Side-chain edits in a nanobody designed against Putative VP5

The target is Putative VP5, possibly one domain of it: MKYGIYAIFDAVSGVFTAPTIDLADSAAARNFRKMCADAGSMVNFAPADFAIYRIGDFDVETGAITPLSPVMCVLRGSDVKGDENV

The starting binder is a 126-residue nanobody: QVQLVESGGGLVQPGGSLRLSCAASGFGFIYPMLRYLGWFRQAPGQGLEAVAAIRVKGGRTYYADSVKGRFTISRDNSKNTLYLQMNSLRAEDTAVYYCAAGADSLSGSYGFETYWGQGTLVTVSS

Structure prediction before any mutation:
Amino acid sequence: MKYGIYAIFDAVSGVFTAPTIDLADSAAARNFRKMCADAGSMVNFAPADFAIYRIGDFDVETGAITPLSPVMCVLRGSDVKGDENV
Amino acid sequence: QVQLVESGGGLVQPGGSLRLSCAASGFGFIYPMLRYLGWFRQAPGQGLEAVAAIRVKGGRTYYADSVKGRFTISRDNSKNTLYLQMNSLRAEDTAVYYCAAGADSLSGSYGFETYWGQGTLVTVSS
Repeated sequence: MKYGIYAIFDAVSGVFTAPTIDLADSAAARNFRKMCADAGSMVNFAPADFAIYRIGDFDVETGAITPLSPVMCVLRGSDVKGDENV
Repeated sequence: QVQLVESGGGLVQPGGSLRLSCAASGFGFIYPMLRYLGWFRQAPGQGLEAVAAIRVKGGRTYYADSVKGRFTISRDNSKNTLYLQMNSLRAEDTAVYYCAAGADSLSGSYGFETYWGQGTLVTVSS
């Protein structure tokens, strides 16, 4: 059984956040949408600066971490709030 | 370690102006991790509303539609101070205003955390 390893990329700073494990891409995407919609979250002001990526897999039976190469964009903030930048 | 202290709230008539200040401390070279400074507000019996924010890198600003053209966010880099200039105030701007900082956190969900000030009350009443 494998969980996904996810991190948010901030295009302005050019770095990822600390990674988080989640059950699947759909769960990570739902949590990211919540962050984009949450008035208490700084991502809410500028969702287009951020995207959530799957960066690896975690095997719960062995403890193995397998990086993805390349990392896979799960959801862009621009697709959550205002689907197009003009 | 991170501390935000708001000031400048008060009672003002409709059409008036106020300038809010937020002194920030504890933001050092511990991480290159501070991403946003911003203002939020909460009116009595209402939810929290994002008002304005500024990206620490590059200085791009963001405003809620309800305040565009009336409010201006700015930062004094030399004093670690965030400002909100509020012009043409209306009764619906009455709220507690919070300074906030968005930063990386190793304990935060998906690596983010928001740090909050204590709030400062703005009352717009004739």

The site on the target includes a hydrophobic patch (Met42, Val43, Phe45, Phe50), the acidic Asp10 and Asp49, and a mixed surface around Ile8, Thr20, Asp22, Asn31 and Ile52. Edits are always in the binder, which is numbered sequentially rather than by an antibody scheme. However plausible, all structures and binding effects here are predictions, not measurements. Each step is compared with the incumbent, the best design so far.

1. Leucine goes in place of Asp104, which grazes target Thr17, and glycine in place of Tyr110, which covers the mixed surface and hydrogen-bonds to target Asp22. This sequence is predicted to bind far more loosely. No reliable pose emerges; losing the large ring is a plausible cause.

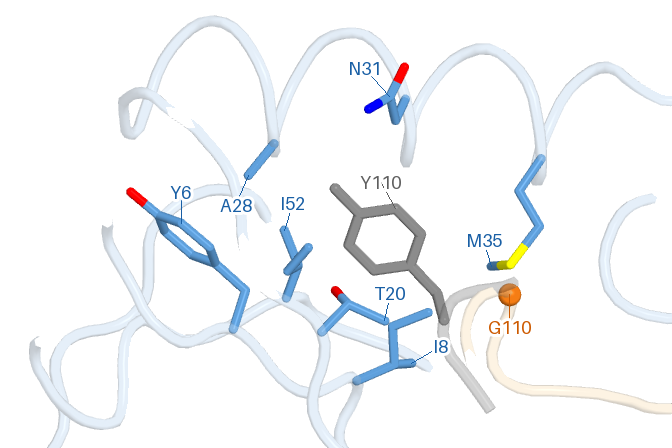
Glycine in place of Tyr110 near target Ile8, Asn31 and Ile52, with old side chains gray, new ones orange and target residues blue. Here and below, any dashes link polar atoms that lie close in one sampled model; some don't hold up in repeat predictions, and the text doesn't count them.

2. Phenylalanine replaces Tyr36, which touches target Met42 and Phe50 and hydrogen-bonds to Asp49, and proline replaces Gly102, which grazes Met42. Carrying both, the binder is about unchanged in predicted binding, and the incumbent stays. Both new residues meet target Met42 and Phe45, perhaps offsetting the lost hydrogen bond.

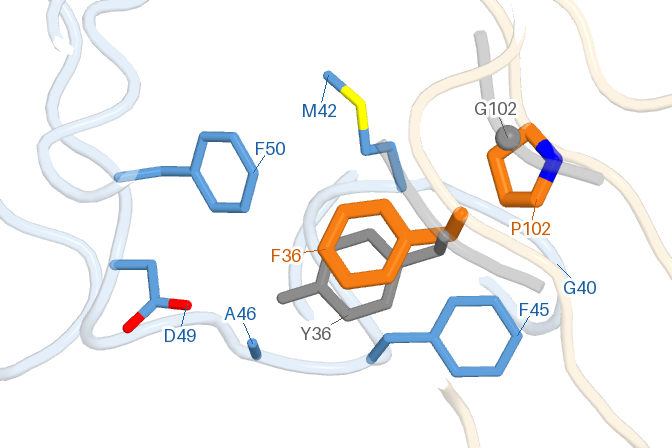
Phenylalanine in place of Tyr36 and proline in place of Gly102, near target Met42 and Phe45.

3. Asparagine goes in place of Tyr36, on the hydrophobic patch, and alanine in place of Gly111, which brushes target Thr17, Ala18 and Thr20. Modeling suggests that the binder loses affinity. The pose is uncertain, but a small amide probably covers the patch poorly.

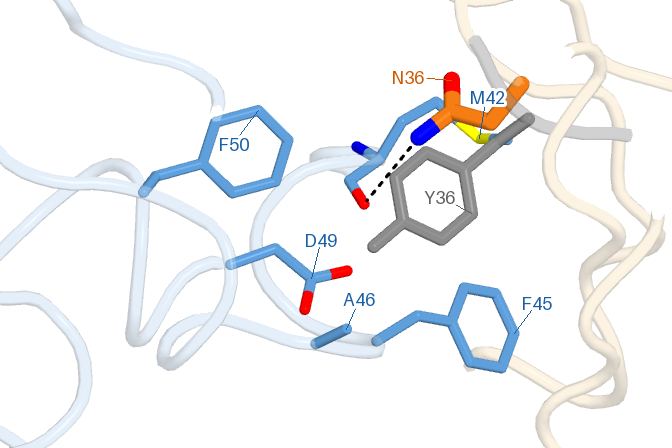
Asparagine in place of Tyr36, near target Met42 and Phe50.

4. Asparagine replaces Arg35, salt-bridged to target Asp10; tryptophan replaces Gly102, beside target Met42; and serine replaces Phe112, which rests on target Ile8, Thr17, Met35, Val43 and Phe50. The complex shows greatly impaired predicted binding. With no dependable structure, lost charge, lost packing and added bulk all remain possible causes.

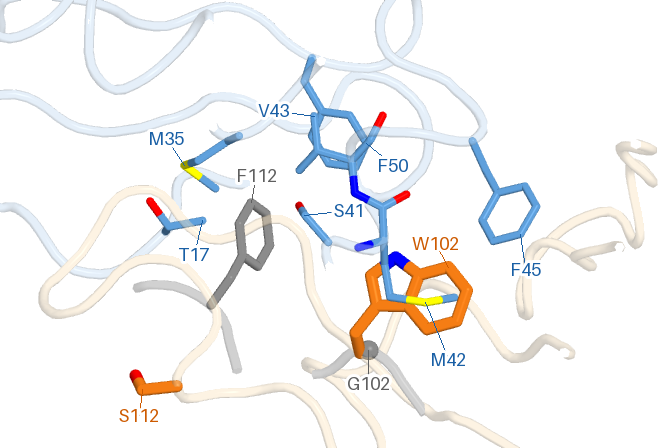
Serine in place of Phe112 and tryptophan in place of Gly102, overlaid on the earlier pose near target Met35 and Met42.

5. Aspartate goes in place of Tyr36, the partner of target Asp49, and glutamate in place of Gly111, near target Thr17. The sequence is expected to bind more loosely. It cannot be placed reliably, though a carboxylate at 36 might repel Asp49.

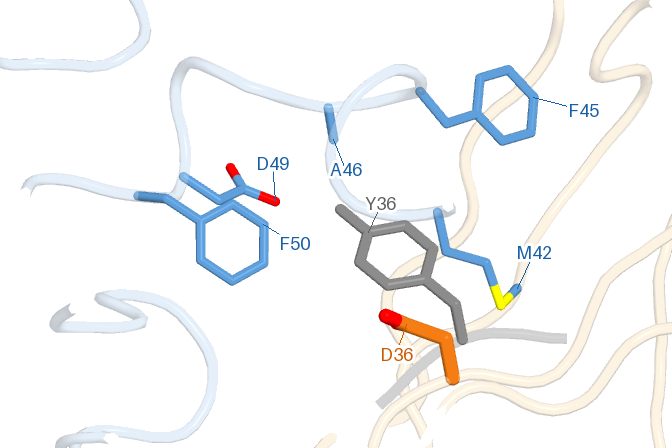
Aspartate in place of Tyr36, near target Asp49 and Phe50.

6. Valine replaces Ile30, which has no steady contact, glutamate replaces Gly102, beside target Met42, and histidine replaces Gly111, beside target Thr17. Carrying these, the binder improves in predicted binding and becomes the incumbent. Glu102 hydrogen-bonds to target Ser41 and the Met42 backbone, while His111 only grazes target Met35. The new bonds may anchor CDR3, although no edit is tested alone.

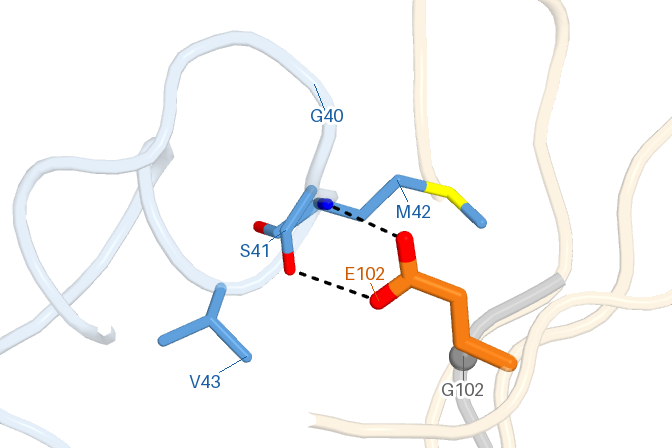
Glutamate in place of Gly102, near target Ser41 and Met42.

7. Phenylalanine goes in place of Tyr36, now on target Met42, Val43 and Phe50, and glycine in place of His111, beside target Met35. Modeling suggests a gain in affinity, and both edits carry forward. Phe36 keeps the same packing, and binder Glu102 adds a hydrogen bond to the target's Val43 backbone. The hydroxyl seems dispensable, and glycine may let CDR3 settle.

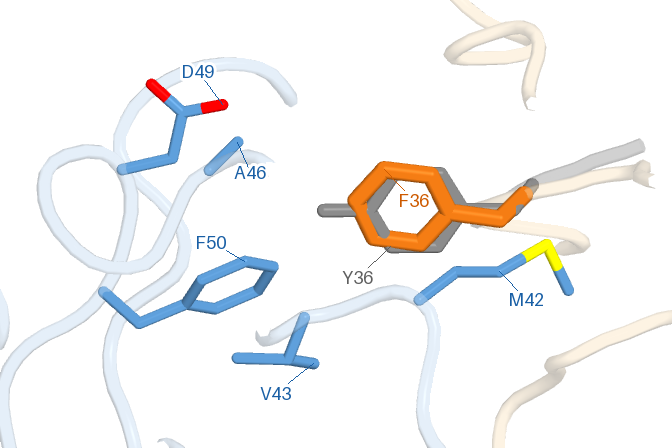
Phenylalanine in place of Tyr36, near target Met42, Val43 and Phe50.

8. Phenylalanine replaces Arg55, salt-bridged to target Asp10 and Asp49, and asparagine replaces Tyr110 on the mixed surface. The complex shows much weaker computed binding. No trustworthy pose results; removing both charge pairing and aromatic packing is the likely reason.

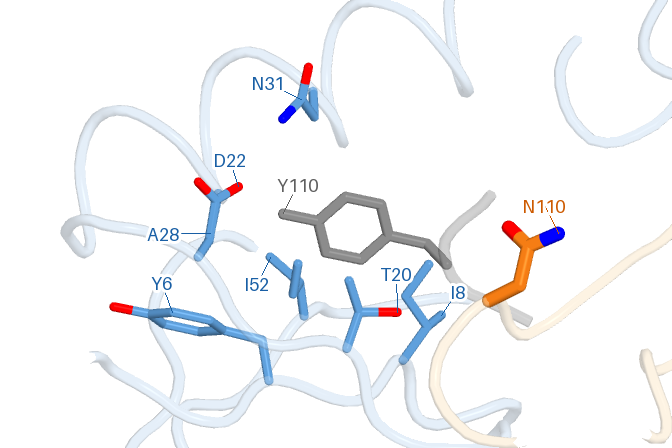
Asparagine in place of Tyr110, overlaid on the earlier pose near target Ile8 and Asp22.

9. Valine goes in place of Arg55, between the target's two aspartates, and methionine in place of Phe112, on target Ile8, Thr17, Met35 and Phe50. The sequence is predicted to bind far more loosely. Met112 retains only Thr17, and the salt bridges from binder positions 55 and 35 vanish, suggesting damage in two regions.

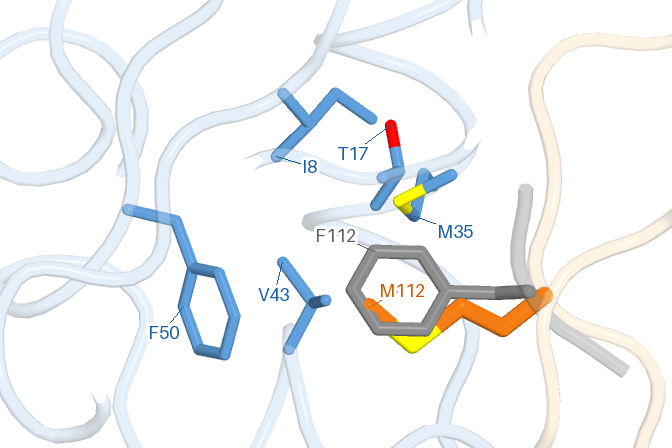
Methionine in place of Phe112, near target Thr17 and Phe50.

10. Valine replaces Leu37 and isoleucine replaces Gly38, both beside target Met42, while leucine replaces Glu102, hydrogen-bonded to target Ser41, Met42 and Val43. Carrying these, the binder is severely impaired in predicted binding. Val37 and Ile38 make no lasting contact. Leu102 touches Met42 but cannot make glutamate's hydrogen bonds, which may contribute.

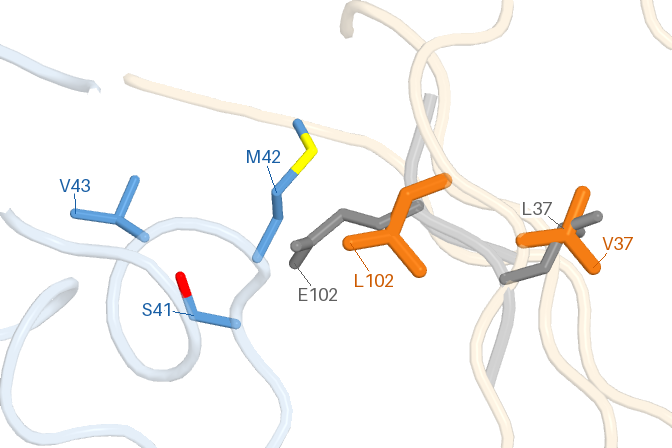
Leucine in place of Glu102 and valine in place of Leu37, near target Ser41, Met42 and Val43.

11. Methionine goes in place of Ala53, against target Met42 and Phe45, and asparagine in place of Ala101, which skims Met42. Modeling suggests a large loss of affinity. Met53 keeps the same partners and Asn101 has no steady ones, so the contacts explain little; crowding is possible.

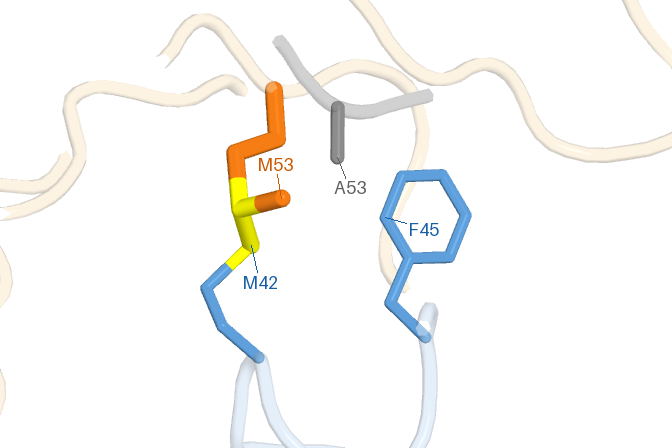
Methionine in place of Ala53, near target Met42 and Phe45.

12. Asparagine replaces Gly38, beside target Met42; tryptophan replaces Arg55, paired with target Asp10 and Asp49; and lysine replaces Tyr110 on the mixed surface. The complex shows sharply impaired predicted binding. Lys110 forms a salt bridge with target Asp22 but leaves Ile8 and Ile52. Trp55 hydrogen-bonds to Asp10, probably a poor exchange for the salt bridges lost at binder positions 55 and 35.

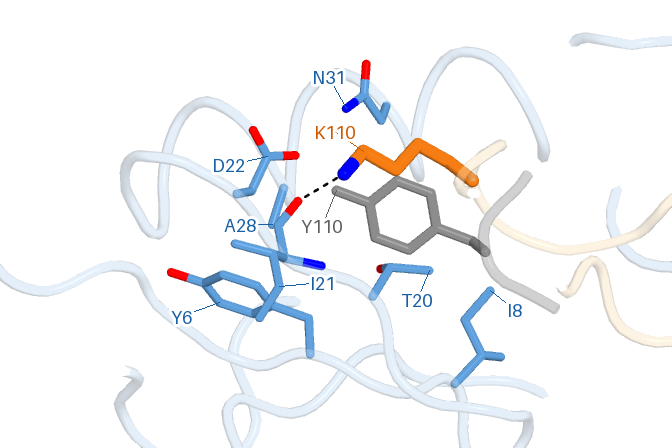
Lysine in place of Tyr110, near target Thr20, Asp22 and Asn31.

13. Lysine goes in place of Arg55, paired with target Asp10 and Asp49, and phenylalanine in place of Tyr110, hydrogen-bonded to target Asp22. The sequence is expected to bind more loosely. Lys55 keeps both salt bridges, but binder Arg35 loses its own, and Phe110 packs without bonding to Asp22. Even conservative edits can apparently upset these polar contacts.

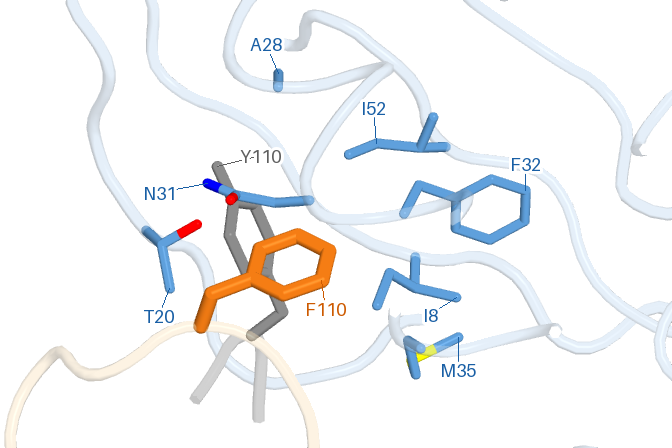
Phenylalanine in place of Tyr110, near target Ile8, Phe32 and Met35.

14. Tryptophan replaces Phe36 on the hydrophobic patch, and glutamine replaces Tyr110 on the mixed surface. Carrying both, the binder falls far below the incumbent in predicted binding. Trp36 additionally reaches target Phe45 and Ala46, while Gln110 loses target Thr20 and Asp22. Wider contact at 36 seemingly cannot make up for the tyrosine, or is itself harmful.

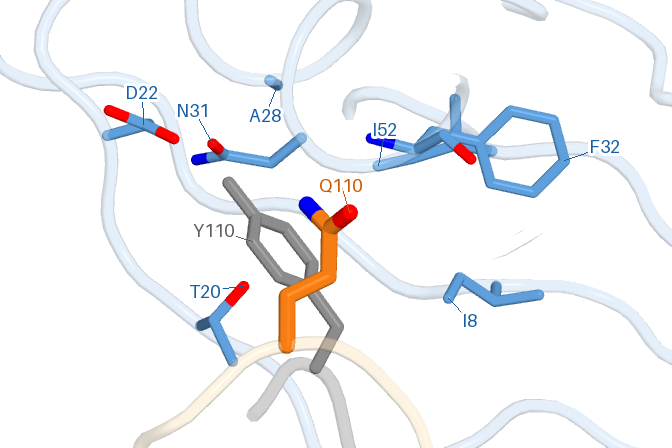
Glutamine in place of Tyr110, near target Ile8, Asp22 and Phe32.

15. Isoleucine goes in place of Val30, which lacks steady contact, and leucine in place of Gly38, which scarcely reaches target Met42. Modeling suggests that the binder gains affinity, and it becomes the incumbent. Leu38 lies against Met42 while Ile30 stays out of contact, so added hydrophobic packing is a plausible, though not isolated, cause.

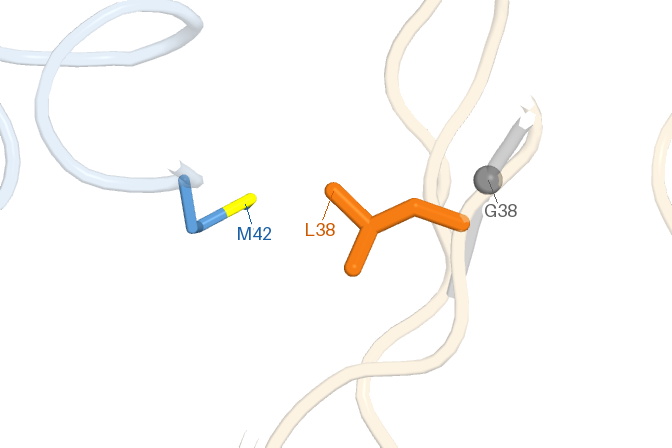
Leucine in place of Gly38, near target Met42.

16. Glutamate replaces Arg60, against target Val12, and leucine replaces Gly111, which brushes target Ile8, Thr17 and Met35. The complex shows impaired predicted binding. Leu111 meets Met35, but binder Ser109 loses its backbone hydrogen bond to target Thr20. Bulk may displace the loop, or the acid may be unwelcome near the target's aspartates.

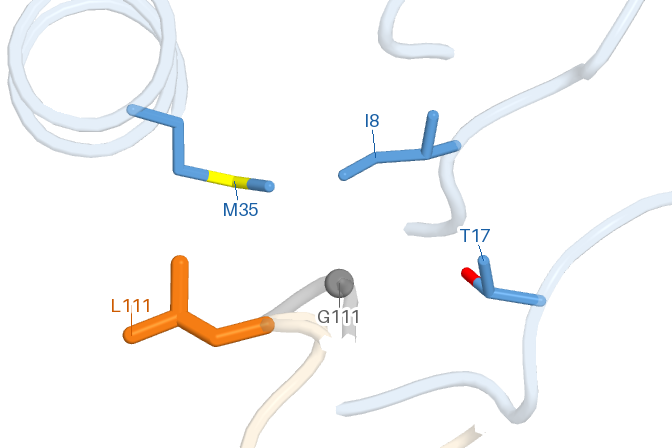
Leucine in place of Gly111, near target Ile8, Thr17 and Met35.

17. Asparagine goes in place of Leu38, on target Met42, and isoleucine in place of Tyr110, on the mixed surface. The sequence is predicted to bind more loosely. Asn38 hardly reaches Met42, and Ile110 touches target Tyr6, Ile8 and Ile52 but loses Asp22 and Asn31. Either loss could matter.

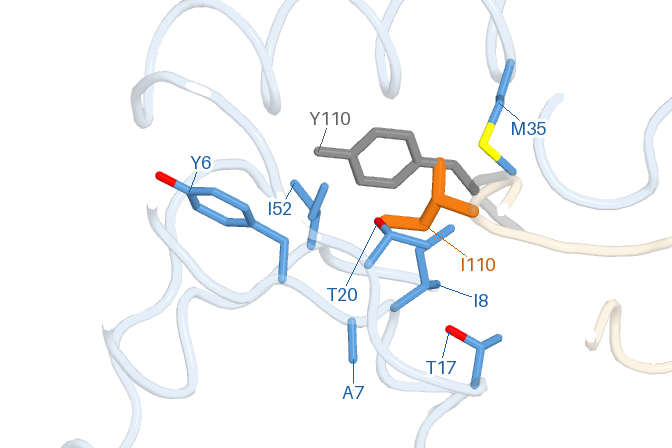
Isoleucine in place of Tyr110, near target Tyr6, Ile8 and Ile52.

18. Tyrosine replaces Phe36, glutamate replaces Leu38 and arginine replaces Glu102; all three old residues touch target Met42. Carrying these, the binder is greatly impaired in predicted binding. Tyr36 packs as before, Glu38 makes only glancing contact, and Arg102 bonds to the target's Gly40 backbone instead. The hold around Met42 probably loosens.

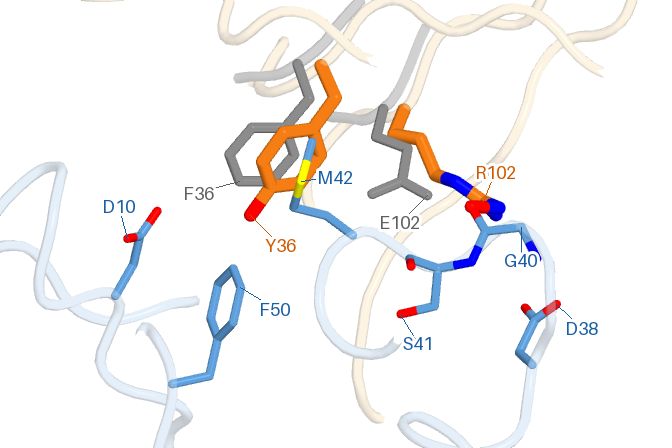
Tyrosine in place of Phe36 and arginine in place of Glu102, near target Gly40 and Met42.

19. Valine goes in place of Tyr62, which lies on target Met42, Phe45 and Ala46 and hydrogen-bonds to Asp49, and aspartate in place of Ser105, which grazes target Ala18. The complex shows roughly unchanged predicted binding, and the incumbent stays. Val62 keeps Phe45 and Ala46, suggesting that the hydrogen bond is dispensable.

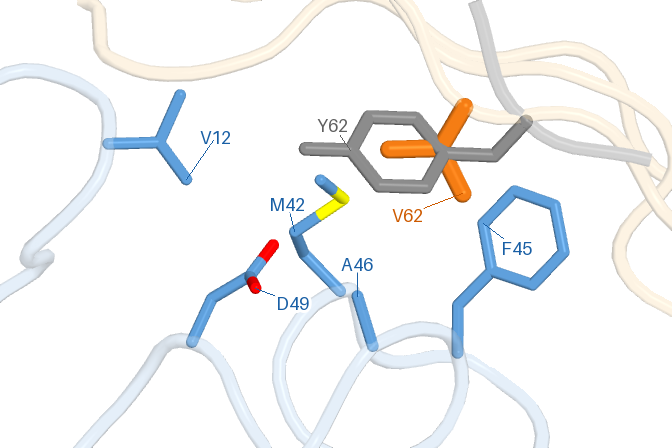
Valine in place of Tyr62, near target Phe45, Ala46 and Asp49.

The best design overall comes from step 15: QVQLVESGGGLVQPGGSLRLSCAASGFGFIYPMLRFLLWFRQAPGQGLEAVAAIRVKGGRTYYADSVKGRFTISRDNSKNTLYLQMNSLRAEDTAVYYCAAEADSLSGSYGFETYWGQGTLVTVSS

It differs from the start by Phe36, Leu38 and Glu102. It is predicted to bind far more tightly, and its interface is modeled with confidence.

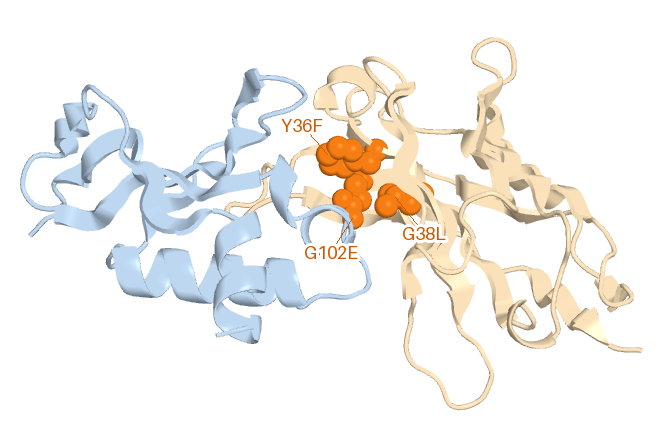
The final complex, with the target pale blue, the binder pale orange and side chains that differ from the start as orange spheres.

The predictions favor a binder that surrounds target Met42 with nonpolar side chains, here Phe36, Leu38 and the small Ala53, while its Glu102 accepts a hydrogen bond from the target backbone. They favor arginines at binder positions 35 and 55, facing the target's acidic pair, Asp10 and Asp49. In CDR3 they favor Tyr110, whose ring covers the mixed surface while its hydroxyl reaches target Asp22, followed by a compact Gly111 and an aromatic Phe112. Binder position 62 appears to tolerate a smaller hydrophobic residue.

The predictions disfavor replacing binder Tyr110, Phe112 or Arg55, putting small polar residues at 36 or polar ones at 38, adding bulk at 53 or 111, and exchanging Glu102 for leucine or arginine. Because every step combines edits, each of these preferences remains an inference.